# Computational notebook: a three-helix minibinder against a Maleae A/B barrel protein

The target is a stress-response A/B barrel domain-containing protein from Maleae; the sequence shown may be one domain of it.

Target sequence: MEEAKGGELKNILMAKFKEGTSESQIEQLIESFANLVNLVEPMKSFHWGKELSIEKEEEGYTHVFETTFESVEGMAEYAVHPAHHDFAKLFLPNLEKMCSIAAPDQQVMTLKNPTEIQAMLMKFLSK

The site combines helices, strands and loops. Target helix residues such as Val72, Met75, Ala76, Ala79, Leu92, Leu121 and Leu125 offer a largely greasy surface, with Glu73, His85 and Lys89 adding polar or charged spots. Beside them runs a strand, Met98 to Ala103, whose backbone can pair with a binder.

The binder is a 63-residue minibinder with three helices. At the start, helix 2 lies against the target's Glu73 to Val80 stretch, while helix 3 reaches His85, Leu92 and the strand at Ser100.

Starting design: MDVFEELEEKFEEFMKLFKDSPNYQMIEAFFKAVIRVMKKKGGSEEEVKEIFKYVFIYLIALI

Here is the predicted structure of the unmutated complex.
Amino acid sequence: MEEAKGGELKNILMAKFKEGTSESQIEQLIESFANLVNLVEPMKSFHWGKELSIEKEEEGYTHVFETTFESVEGMAEYAVHPAHHDFAKLFLPNLEKMCSIAAPDQQVMTLKNPTEIQAMLMKFLSK
Amino acid sequence: MDVFEELEEKFEEFMKLFKDSPNYQMIEAFFKAVIRVMKKKGGSEEEVKEIFKYVFIYLIALI
């Protein structure tokens, strides 16, 4: 069951928090995200940083999160884990938008049609 | 129809939107792994559907 040979999979989550979300609220959400490393065995590491887009901050993502898994199986176990589910219920309502990229640990792939992807996300969530 | 059959049909429709994505094969493998893990865990149809709501959100974010 080792589908990603020699590999760790990295998930890069880019996020923009809703206007009015305080720095204290964001710090608490980030701490909850980081704590998943302790609660979800397949999640091997967590790193984050702020992305500054001075000219286009309202149009860009403001935060980047990196999570690492040993395999696609590990990502699947994470995705359905009760701790992740509880975290997602706290985290997602505070986001204006997000996108994610998953790739082998030596390489990160970017989205090809971000506008189309975002439109589909809105359509799927409204159902 | 079985809840997993319903979810697989939704996934097939979803995957049509990502036919040109460089991540297509990984997304497909991830979904199949999720189905496998969820079938092993079991649960009521309601529990499965609730979890898959968040799985689809995560799948979209993987793009």

Every structure and every verdict on binding below comes from computation, not from an experiment. Each design is compared with the best design so far, and its substitutions are kept only if it takes that place.

## 1. Lys10Gln and Ile27Thr

This design carries two substitutions, Lys10Gln in helix 1 and Ile27Thr in helix 2. The predicted effect is strongly positive, and both are carried forward. Neither binder position holds a steady contact with the target, before or after, so the interface does not explain the gain. One possibility is that the polar threonine suits its surroundings within the binder better than isoleucine. The two changes arrive together, so their shares are unknown.

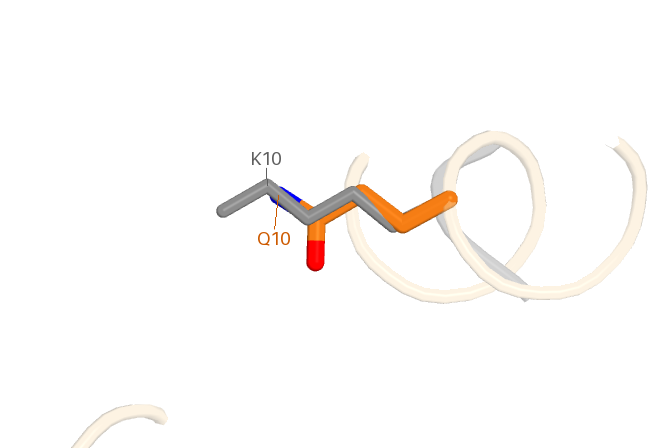
Close-up of Lys10Gln, with the old side chain in gray and the new one in orange; no target residue is close enough to be drawn. These views use one predicted model apiece and draw its polar contacts as dashes; the description keeps to bonds found in a majority of the models.

## 2. Arg36Tyr and Ile51Asp

Here the substitutions are Arg36Tyr in helix 2 and Ile51Asp in helix 3. The predicted effect is neutral, so neither is kept. Arg36 had formed a salt bridge with the target's Glu73, which uncharged Tyr36 cannot replace, and it finds no steady partner. Ile51 had rested against Val80 and His85; Asp51 instead hydrogen-bonds to His85. The binder also shifts in its modelled pose, with small contacts traded elsewhere. Losses and gains may roughly cancel, but the pair does not show what either change does alone.

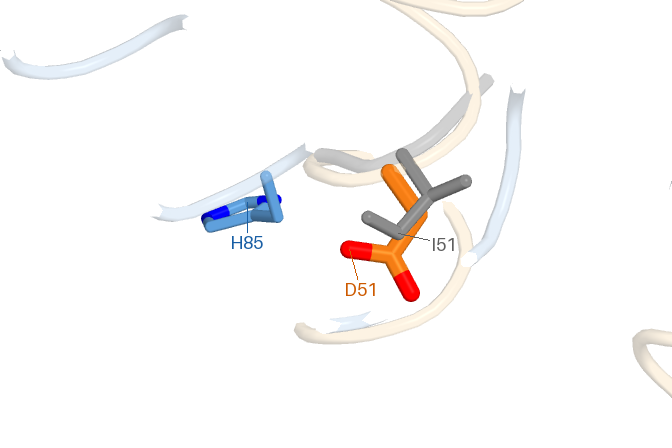
Close-up of Ile51Asp, the old binder laid onto the new pose, with target residue His85.

## 3. Ala61Gly

The substitution is Ala61Gly, near the end of helix 3. The predicted effect is positive, and Gly61 joins the best design so far. Ala61 had paired backbone to backbone with the target's Ser100; Gly61 makes the same type of pairing with Ala102 instead. Around it, Phe30 gains Val72 and Val37 gains Val80, while Tyr54 loses Lys89 and Ile57 loses Leu92. With contacts moving both ways, the cause of the improvement stays open.

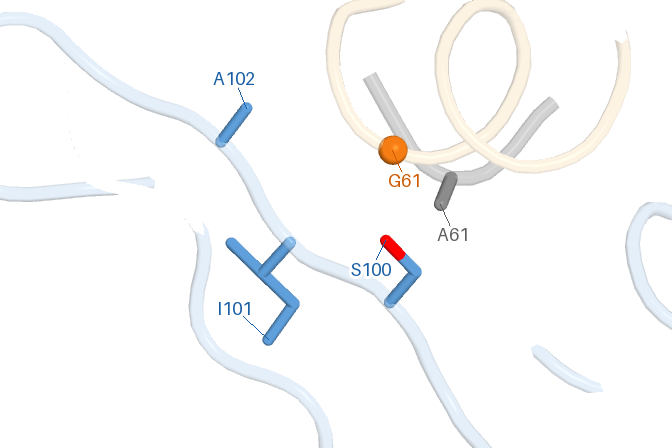
Close-up of Ala61Gly, the old binder laid onto the new pose, with target residues Ser100, Ile101 and Ala102.

## 4. Phe52Leu

Phe52Leu changes a helix 3 residue. The predicted effect is negative, and Phe52 stays. Neither side chain has a steady contact with the target, so the interface offers no direct explanation. Leucine is smaller and lacks the aromatic ring, so it may support the binder's own structure less well.

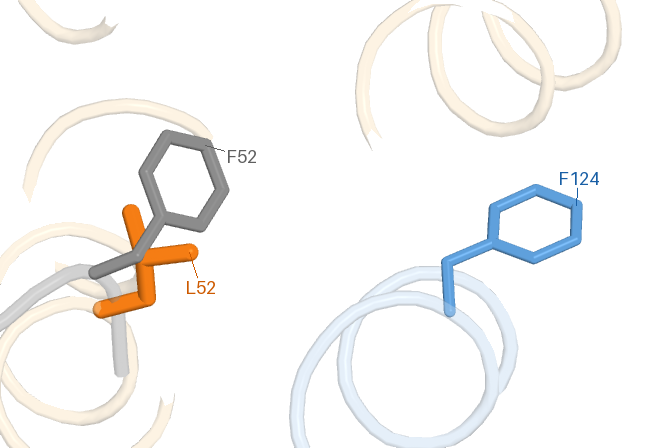
Close-up of Phe52Leu, with target residue Phe124.

## 5. Ile51Ala and Tyr58Ile

Two helix 3 substitutions are combined, Ile51Ala and Tyr58Ile. The predicted effect is negative, and the best design so far is unchanged. Ile51 had covered Val80 and His85, whereas Ala51 leaves only a slight touch on His85. Tyr58 had hydrogen-bonded to His84 and lain against Asn11, Met75, Tyr78, Ala79 and His84; Ile58 keeps only Met75, Tyr78 and Ala79. Both replacements are smaller, and the lost contact area probably contributes, though the two effects cannot be separated.

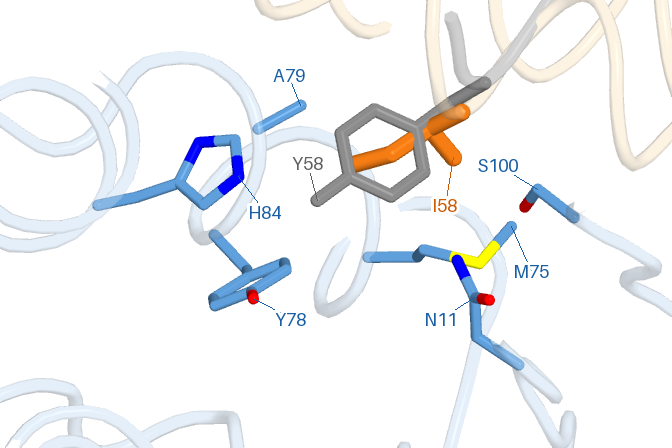
Close-up of Tyr58Ile, with target residues Asn11, Met75, Tyr78, Ala79, His84 and Ser100.

## 6. Phe30Trp and Tyr54Ser

This design pairs Phe30Trp in helix 2 with Tyr54Ser in helix 3. The predicted effect is strongly negative, and neither is kept. Phe30 had sat among Val72, Met75, Ala76 and Ala79, and Tyr54 had covered His85, Ala88 and Leu92. The new complex is not modelled reliably enough to read replacement contacts. Tryptophan is bulkier than phenylalanine, and serine is far smaller than tyrosine, so either mismatch could be to blame.

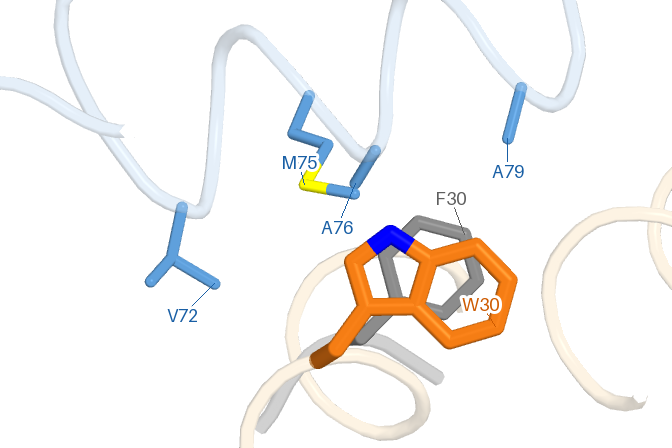
Close-up of Phe30Trp, with target residues Val72, Met75, Ala76 and Ala79.

## 7. Ala29Glu

Ala29Glu places a negative charge on helix 2. The predicted effect is neutral, and Ala29 remains in the best design so far. Both the alanine and the glutamate lie at the margin of the interface, each only grazing the target's Val72. Elsewhere, Phe14 gains contact with Met120, with no visible benefit to the prediction. A position with so little contact probably has little influence on binding.

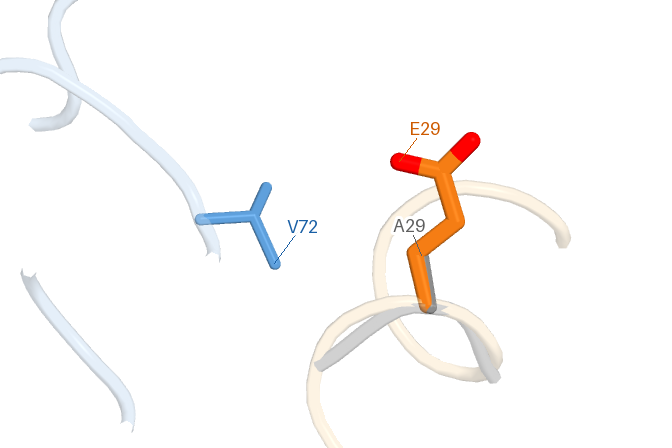
Close-up of Ala29Glu, with target residue Val72.

## 8. Ile51Asp

Ile51Asp returns, this time without Arg36Tyr and on a design that carries Gly61. The predicted effect is negative, and Ile51 stays. The isoleucine had packed firmly against the target's Val80 and His85; Asp51 makes only slight contact with both, and the hydrogen bond to His85 seen in design 2 is absent. A charged side chain is probably a poor substitute for a greasy one beside Val80.

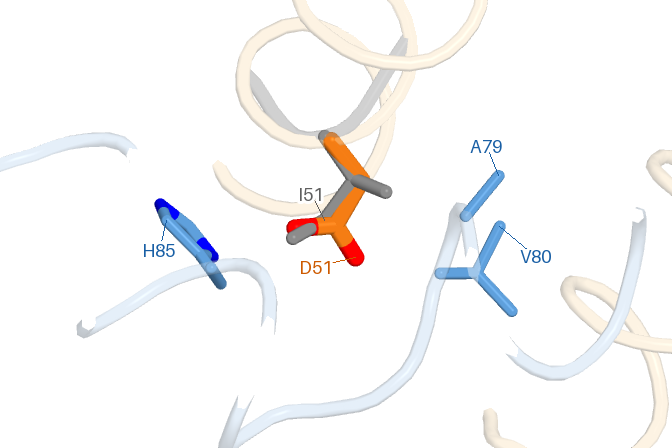
Close-up of Ile51Asp, with target residues Ala79, Val80 and His85.

## 9. Lys41Arg and Lys53Glu

The substitutions are Lys41Arg at the end of helix 2 and Lys53Glu in helix 3. The predicted effect is negative, and both lysines stay. Arg41 actually gains contact: its side chain hydrogen-bonds to the backbone of Val80 and lies against Val80 and Pro82, which Lys41 only grazed. Glu53 loses the light touch that Lys53 had on Leu125, and Phe56 loses Leu121. The reversed charge at position 53 may matter, but the pair does not isolate it.

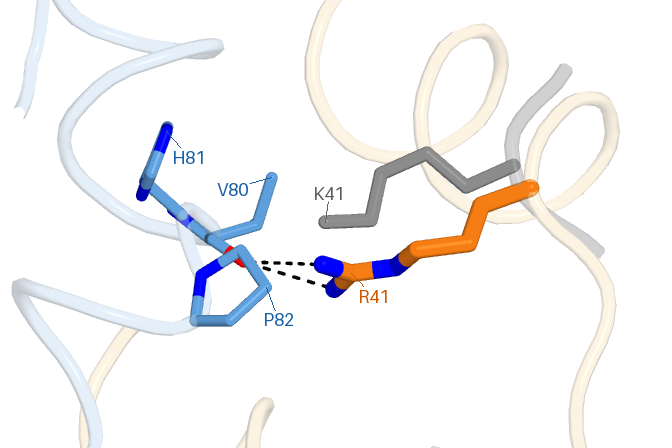
Close-up of Lys41Arg, with target residues Val80, His81 and Pro82.

## 10. Leu62Gly

Leu62Gly alters the loop after helix 3. The predicted effect is negative, and Leu62 is retained. Leu62 had nestled against the target's Ala102, while Gly62 has only faint contact with Asn11 and Ser100. Tyr54 gains Lys89 and Ile57 gains Leu92, but Phe18 loses Met120 and Phe30 loses Val72. Glycine has no side chain to supply greasy contact, which likely accounts for part of the drop.

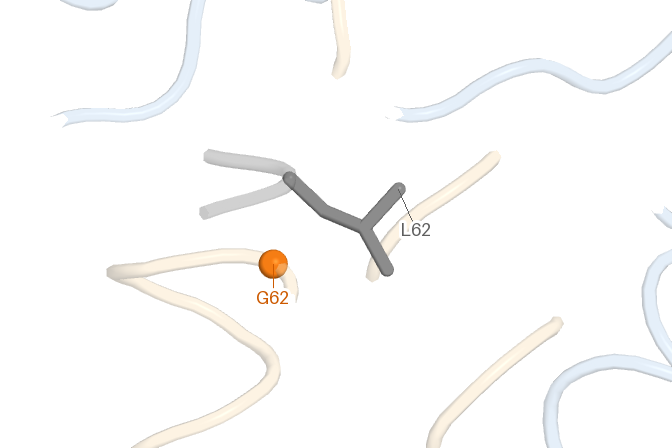
Close-up of Leu62Gly, the old binder laid onto the new pose; no target residue is close enough to be drawn.

## 11. Tyr54Leu and Leu62Tyr

Tyr54Leu in helix 3 is combined with Leu62Tyr in the following loop. The predicted effect is strongly negative, and neither is carried forward. Leu54 keeps His85 and Ala88 but gives up Leu92. Tyr62 holds on to Ala102 and adds Met75, yet Met26, Val55 and Tyr58 lose contacts with Pro104, Ala79 and Met75 respectively. Leucine lacks tyrosine's aromatic ring and reach, a plausible part of the problem, though the pair leaves the blame shared.

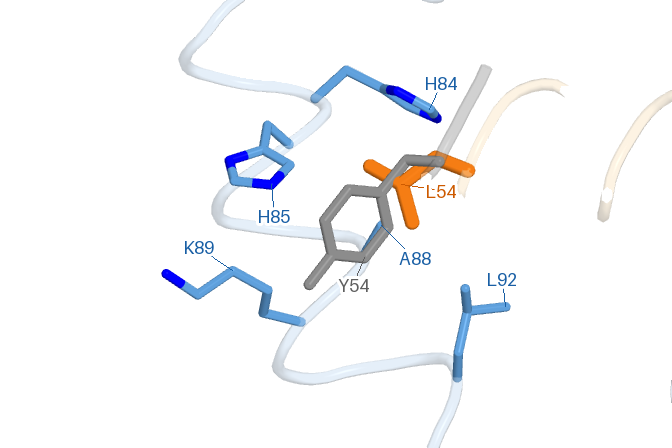
Close-up of Tyr54Leu, with target residues His84, His85, Ala88, Lys89 and Leu92.

## 12. Ala33Ile

Ala33Ile enlarges a small side chain in helix 2. The predicted effect is strongly negative, so Ala33 stays. Ala33 had contacted the target's Glu73; Ile33 keeps that contact and adds Ala76. Meanwhile, Val55 loses Ala79, and the backbone of Ile63 loses its hydrogen bond to Lys112. The extra bulk may crowd this close-set part of the interface, so one added contact comes at a wider cost.

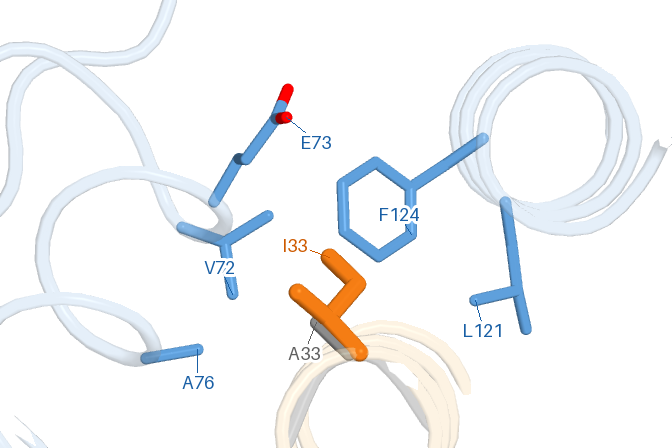
Close-up of Ala33Ile, the old binder laid onto the new pose, with target residues Val72, Glu73, Ala76, Leu121 and Phe124.

## 13. Phe30Met and Lys53Arg

Phe30Met in helix 2 is joined by Lys53Arg in helix 3. The predicted effect is strongly negative, and the best design so far stands. Met30 still meets Val72, Met75 and Ala76 but loses Ala79. Arg53 makes fuller contact with Leu125 than Lys53 did, while Ile60 loses Leu121. Methionine is greasy but not aromatic, so it may fill the Phe30 site less well; the accompanying arginine prevents a firm assignment.

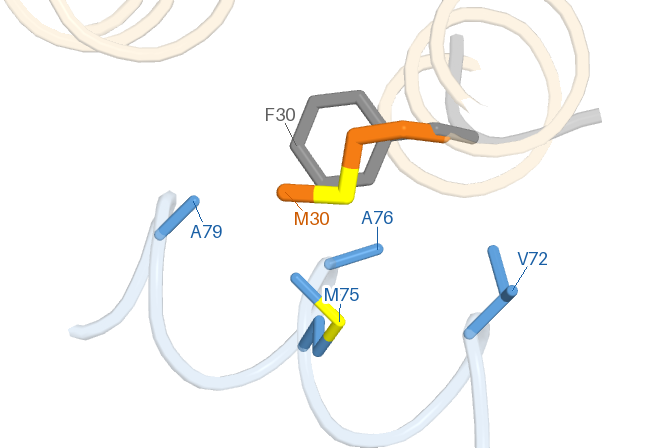
Close-up of Phe30Met, with target residues Val72, Met75, Ala76 and Ala79.

## 14. Leu62Tyr

Leu62Tyr is now tested by itself. The predicted effect is negative, and Leu62 stays. Tyr62 retains Ala102 and adds Ile101, but the modelled pose shifts: Phe30 loses Val72, Val37 loses Val80 and Val55 loses Ala79. Gly61 now pairs through its backbone with Ser100. The larger side chain probably disturbs the fit. This single change fares less badly than the pair in design 11, which suggests that Tyr54Leu added harm there.

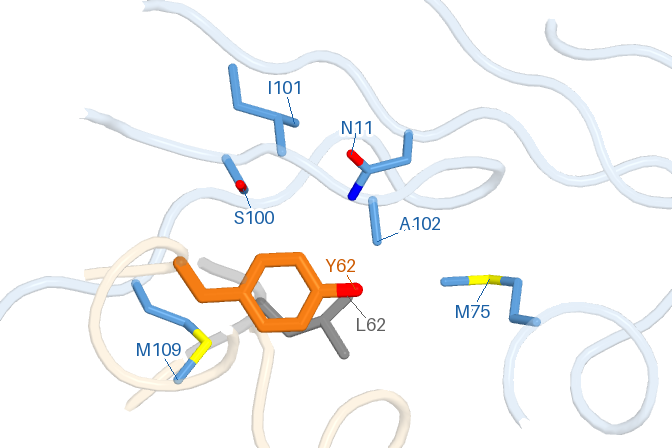
Close-up of Leu62Tyr, the old binder laid onto the new pose, with target residues Asn11, Met75, Ser100, Ile101, Ala102 and Met109.

## 15. Lys53Met

Lys53Met removes a positive charge from helix 3. The predicted effect is strongly negative, and Lys53 remains. Lys53 had only light contact with the target's Leu125, and the new complex is too uncertain to show what Met53 does. The size of the drop is therefore not explained by contacts. Losing the charge may matter more than losing the touch on Leu125.

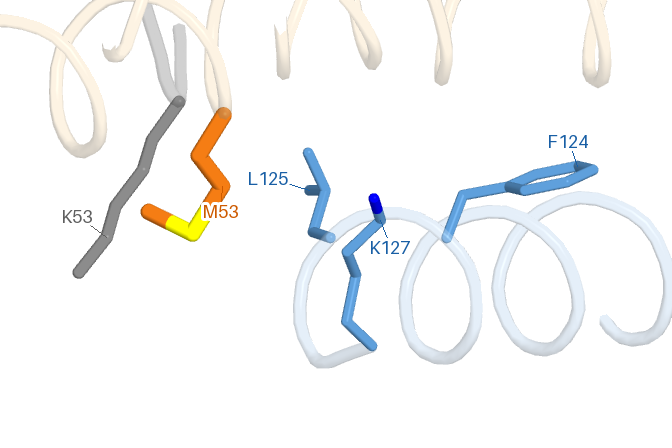
Close-up of Lys53Met, with target residues Phe124, Leu125 and Lys127.

## 16. Gly61Thr

Gly61Thr revisits the position beside the target strand. The predicted effect is positive, and Thr61 enters the best design so far. Gly61 had offered only backbone pairing with Ala102. Thr61 pairs through its backbone with Ser100, forms a further hydrogen bond to Ser100 and contacts Met98 and Cys99. Tyr58 also gains a hydrogen bond to Asn11, although Phe30 loses Val72. Threonine's small, partly polar side chain probably suits this strand by adding contacts that glycine cannot make.

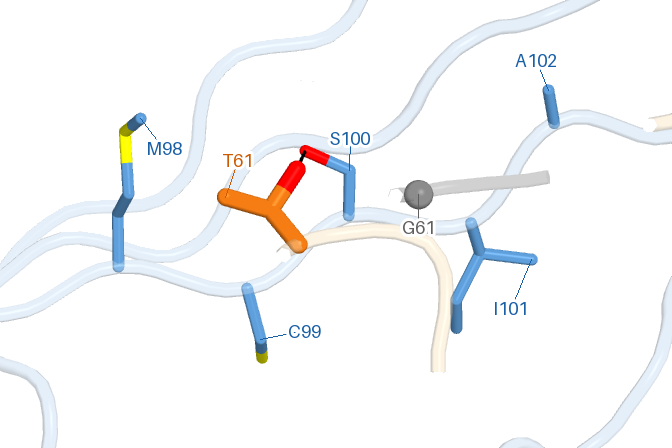
Close-up of Gly61Thr, with target residues Met98, Cys99, Ser100, Ile101 and Ala102.

## 17. Ile60Leu

Ile60Leu exchanges two greasy side chains of similar size in helix 3. The predicted effect is neutral, and Ile60 is kept. Ile60 had lain against the target's Ile117 and Leu121, while Leu60 shows no steady contact. That loss would suggest a penalty, so the contacts do not explain the unchanged prediction.

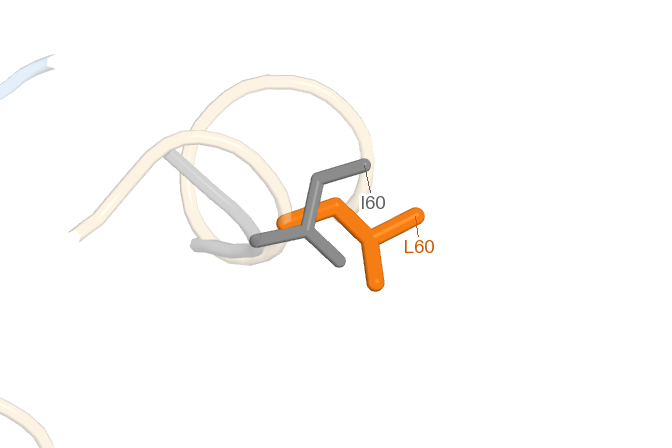
Close-up of Ile60Leu, the old binder laid onto the new pose; no target residue is close enough to be drawn.

## 18. Tyr54Asp and Ile60Leu

Tyr54Asp is added to Ile60Leu, both in helix 3. The predicted effect is strongly negative, and neither is kept. Tyr54 had spread over His85, Ala88, Lys89 and Leu92; Asp54 retains only a hydrogen bond to His85. Leu60 still meets Ile117 but not Leu121, and Glu50 and Ile51 lose contacts with His85. Because Ile60Leu alone was neutral, most of the damage probably comes from replacing a broad aromatic side chain with a small charged one.

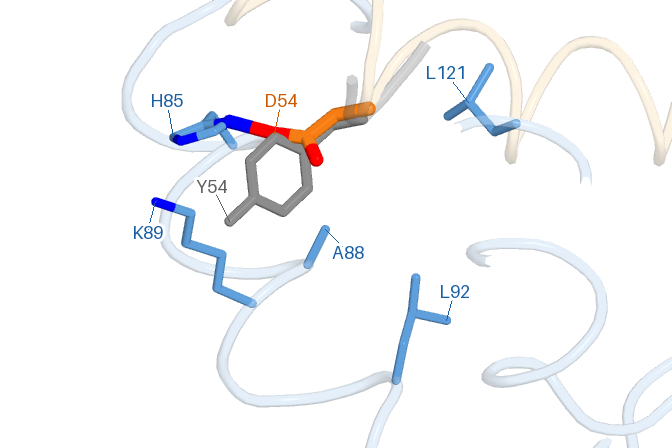
Close-up of Tyr54Asp, with target residues His85, Ala88, Lys89, Leu92 and Leu121.

## 19. Ile57Arg

Ile57Arg puts a long, positively charged side chain in the middle of helix 3. The predicted effect is strongly negative, and Ile57 stays. Ile57 had been surrounded by the target's Leu92, Leu121 and Leu125; Arg57 merely brushes Leu92. Contacts from Glu50 and Ile51 to His85 also disappear. A charge is likely to be costly among these leucines, which offer it no partner.

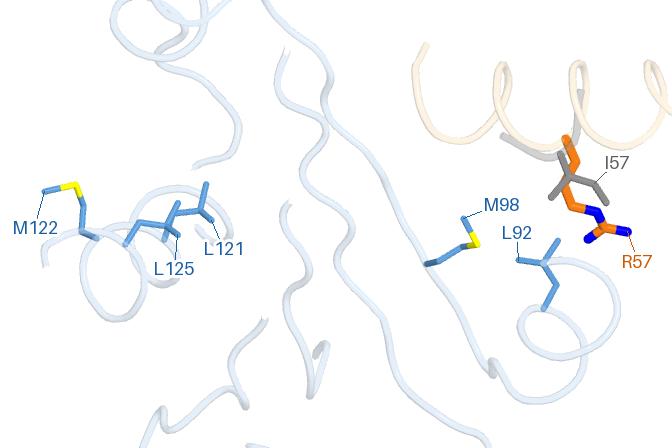
Close-up of Ile57Arg, with target residues Leu92, Met98, Leu121, Met122 and Leu125.

## The best design overall

The best design is the one reached with Gly61Thr. It differs from the start by Lys10Gln, Ile27Thr and Ala61Thr, and it is predicted to be far better than the start.

Final design: MDVFEELEEQFEEFMKLFKDSPNYQMTEAFFKAVIRVMKKKGGSEEEVKEIFKYVFIYLITLI

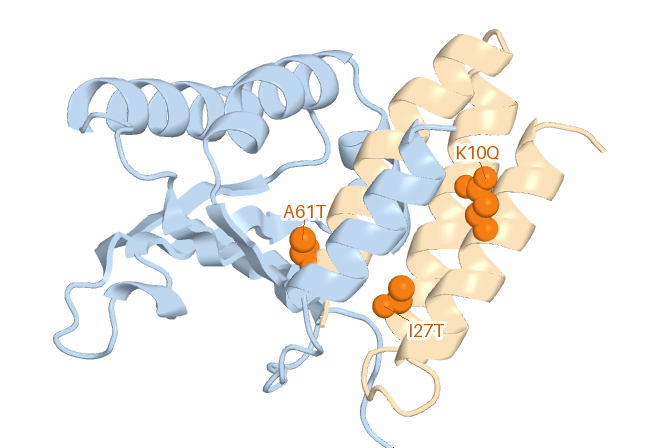
The whole final complex, with the target in pale blue, the binder in pale orange and the side chains that differ from the start as orange spheres.

## What this target wants from a binder

The predictions favor a greasy, well-fitted helix 3. Position 57 needs a greasy side chain among Leu92, Leu121 and Leu125, and arginine there is strongly disfavored. Position 51 favors isoleucine against Val80 and His85 over aspartate; alanine also fared poorly, but only alongside Tyr58Ile. Position 54 appears to need tyrosine's broad aromatic surface over His85, Ala88 and Leu92. Its replacements were always tested in pairs, though the neutral result for Ile60Leu alone strengthens the case.

Next to the target strand, position 61 favors threonine over glycine, and glycine over alanine. Backbone pairing persists with all three, so it cannot by itself explain the ranking; threonine's additional contacts with Met98, Cys99 and Ser100 may. Position 62 favors leucine, with both glycine and tyrosine predicted to be worse.

On helix 2, position 33 favors small alanine near Glu73. Phenylalanine at position 30 suits the surface formed by Met75, Ala76 and Ala79, although tryptophan and methionine were tried only in combinations. The salt bridge from Arg36 to Glu73 looks sensible, but its value remains untested on its own.

Contact alone is an incomplete guide. Phe52 and Lys53 are best left in place despite having little or no contact with the target, while Ala29Glu and Ile60Leu appear tolerated. The pair Lys10Gln and Ile27Thr brought a large predicted gain from outside the interface, with the credit still undivided. The main things to avoid are charge among the target's leucines, added bulk at position 33 and the loss of broad side chains over His85 and its neighbors.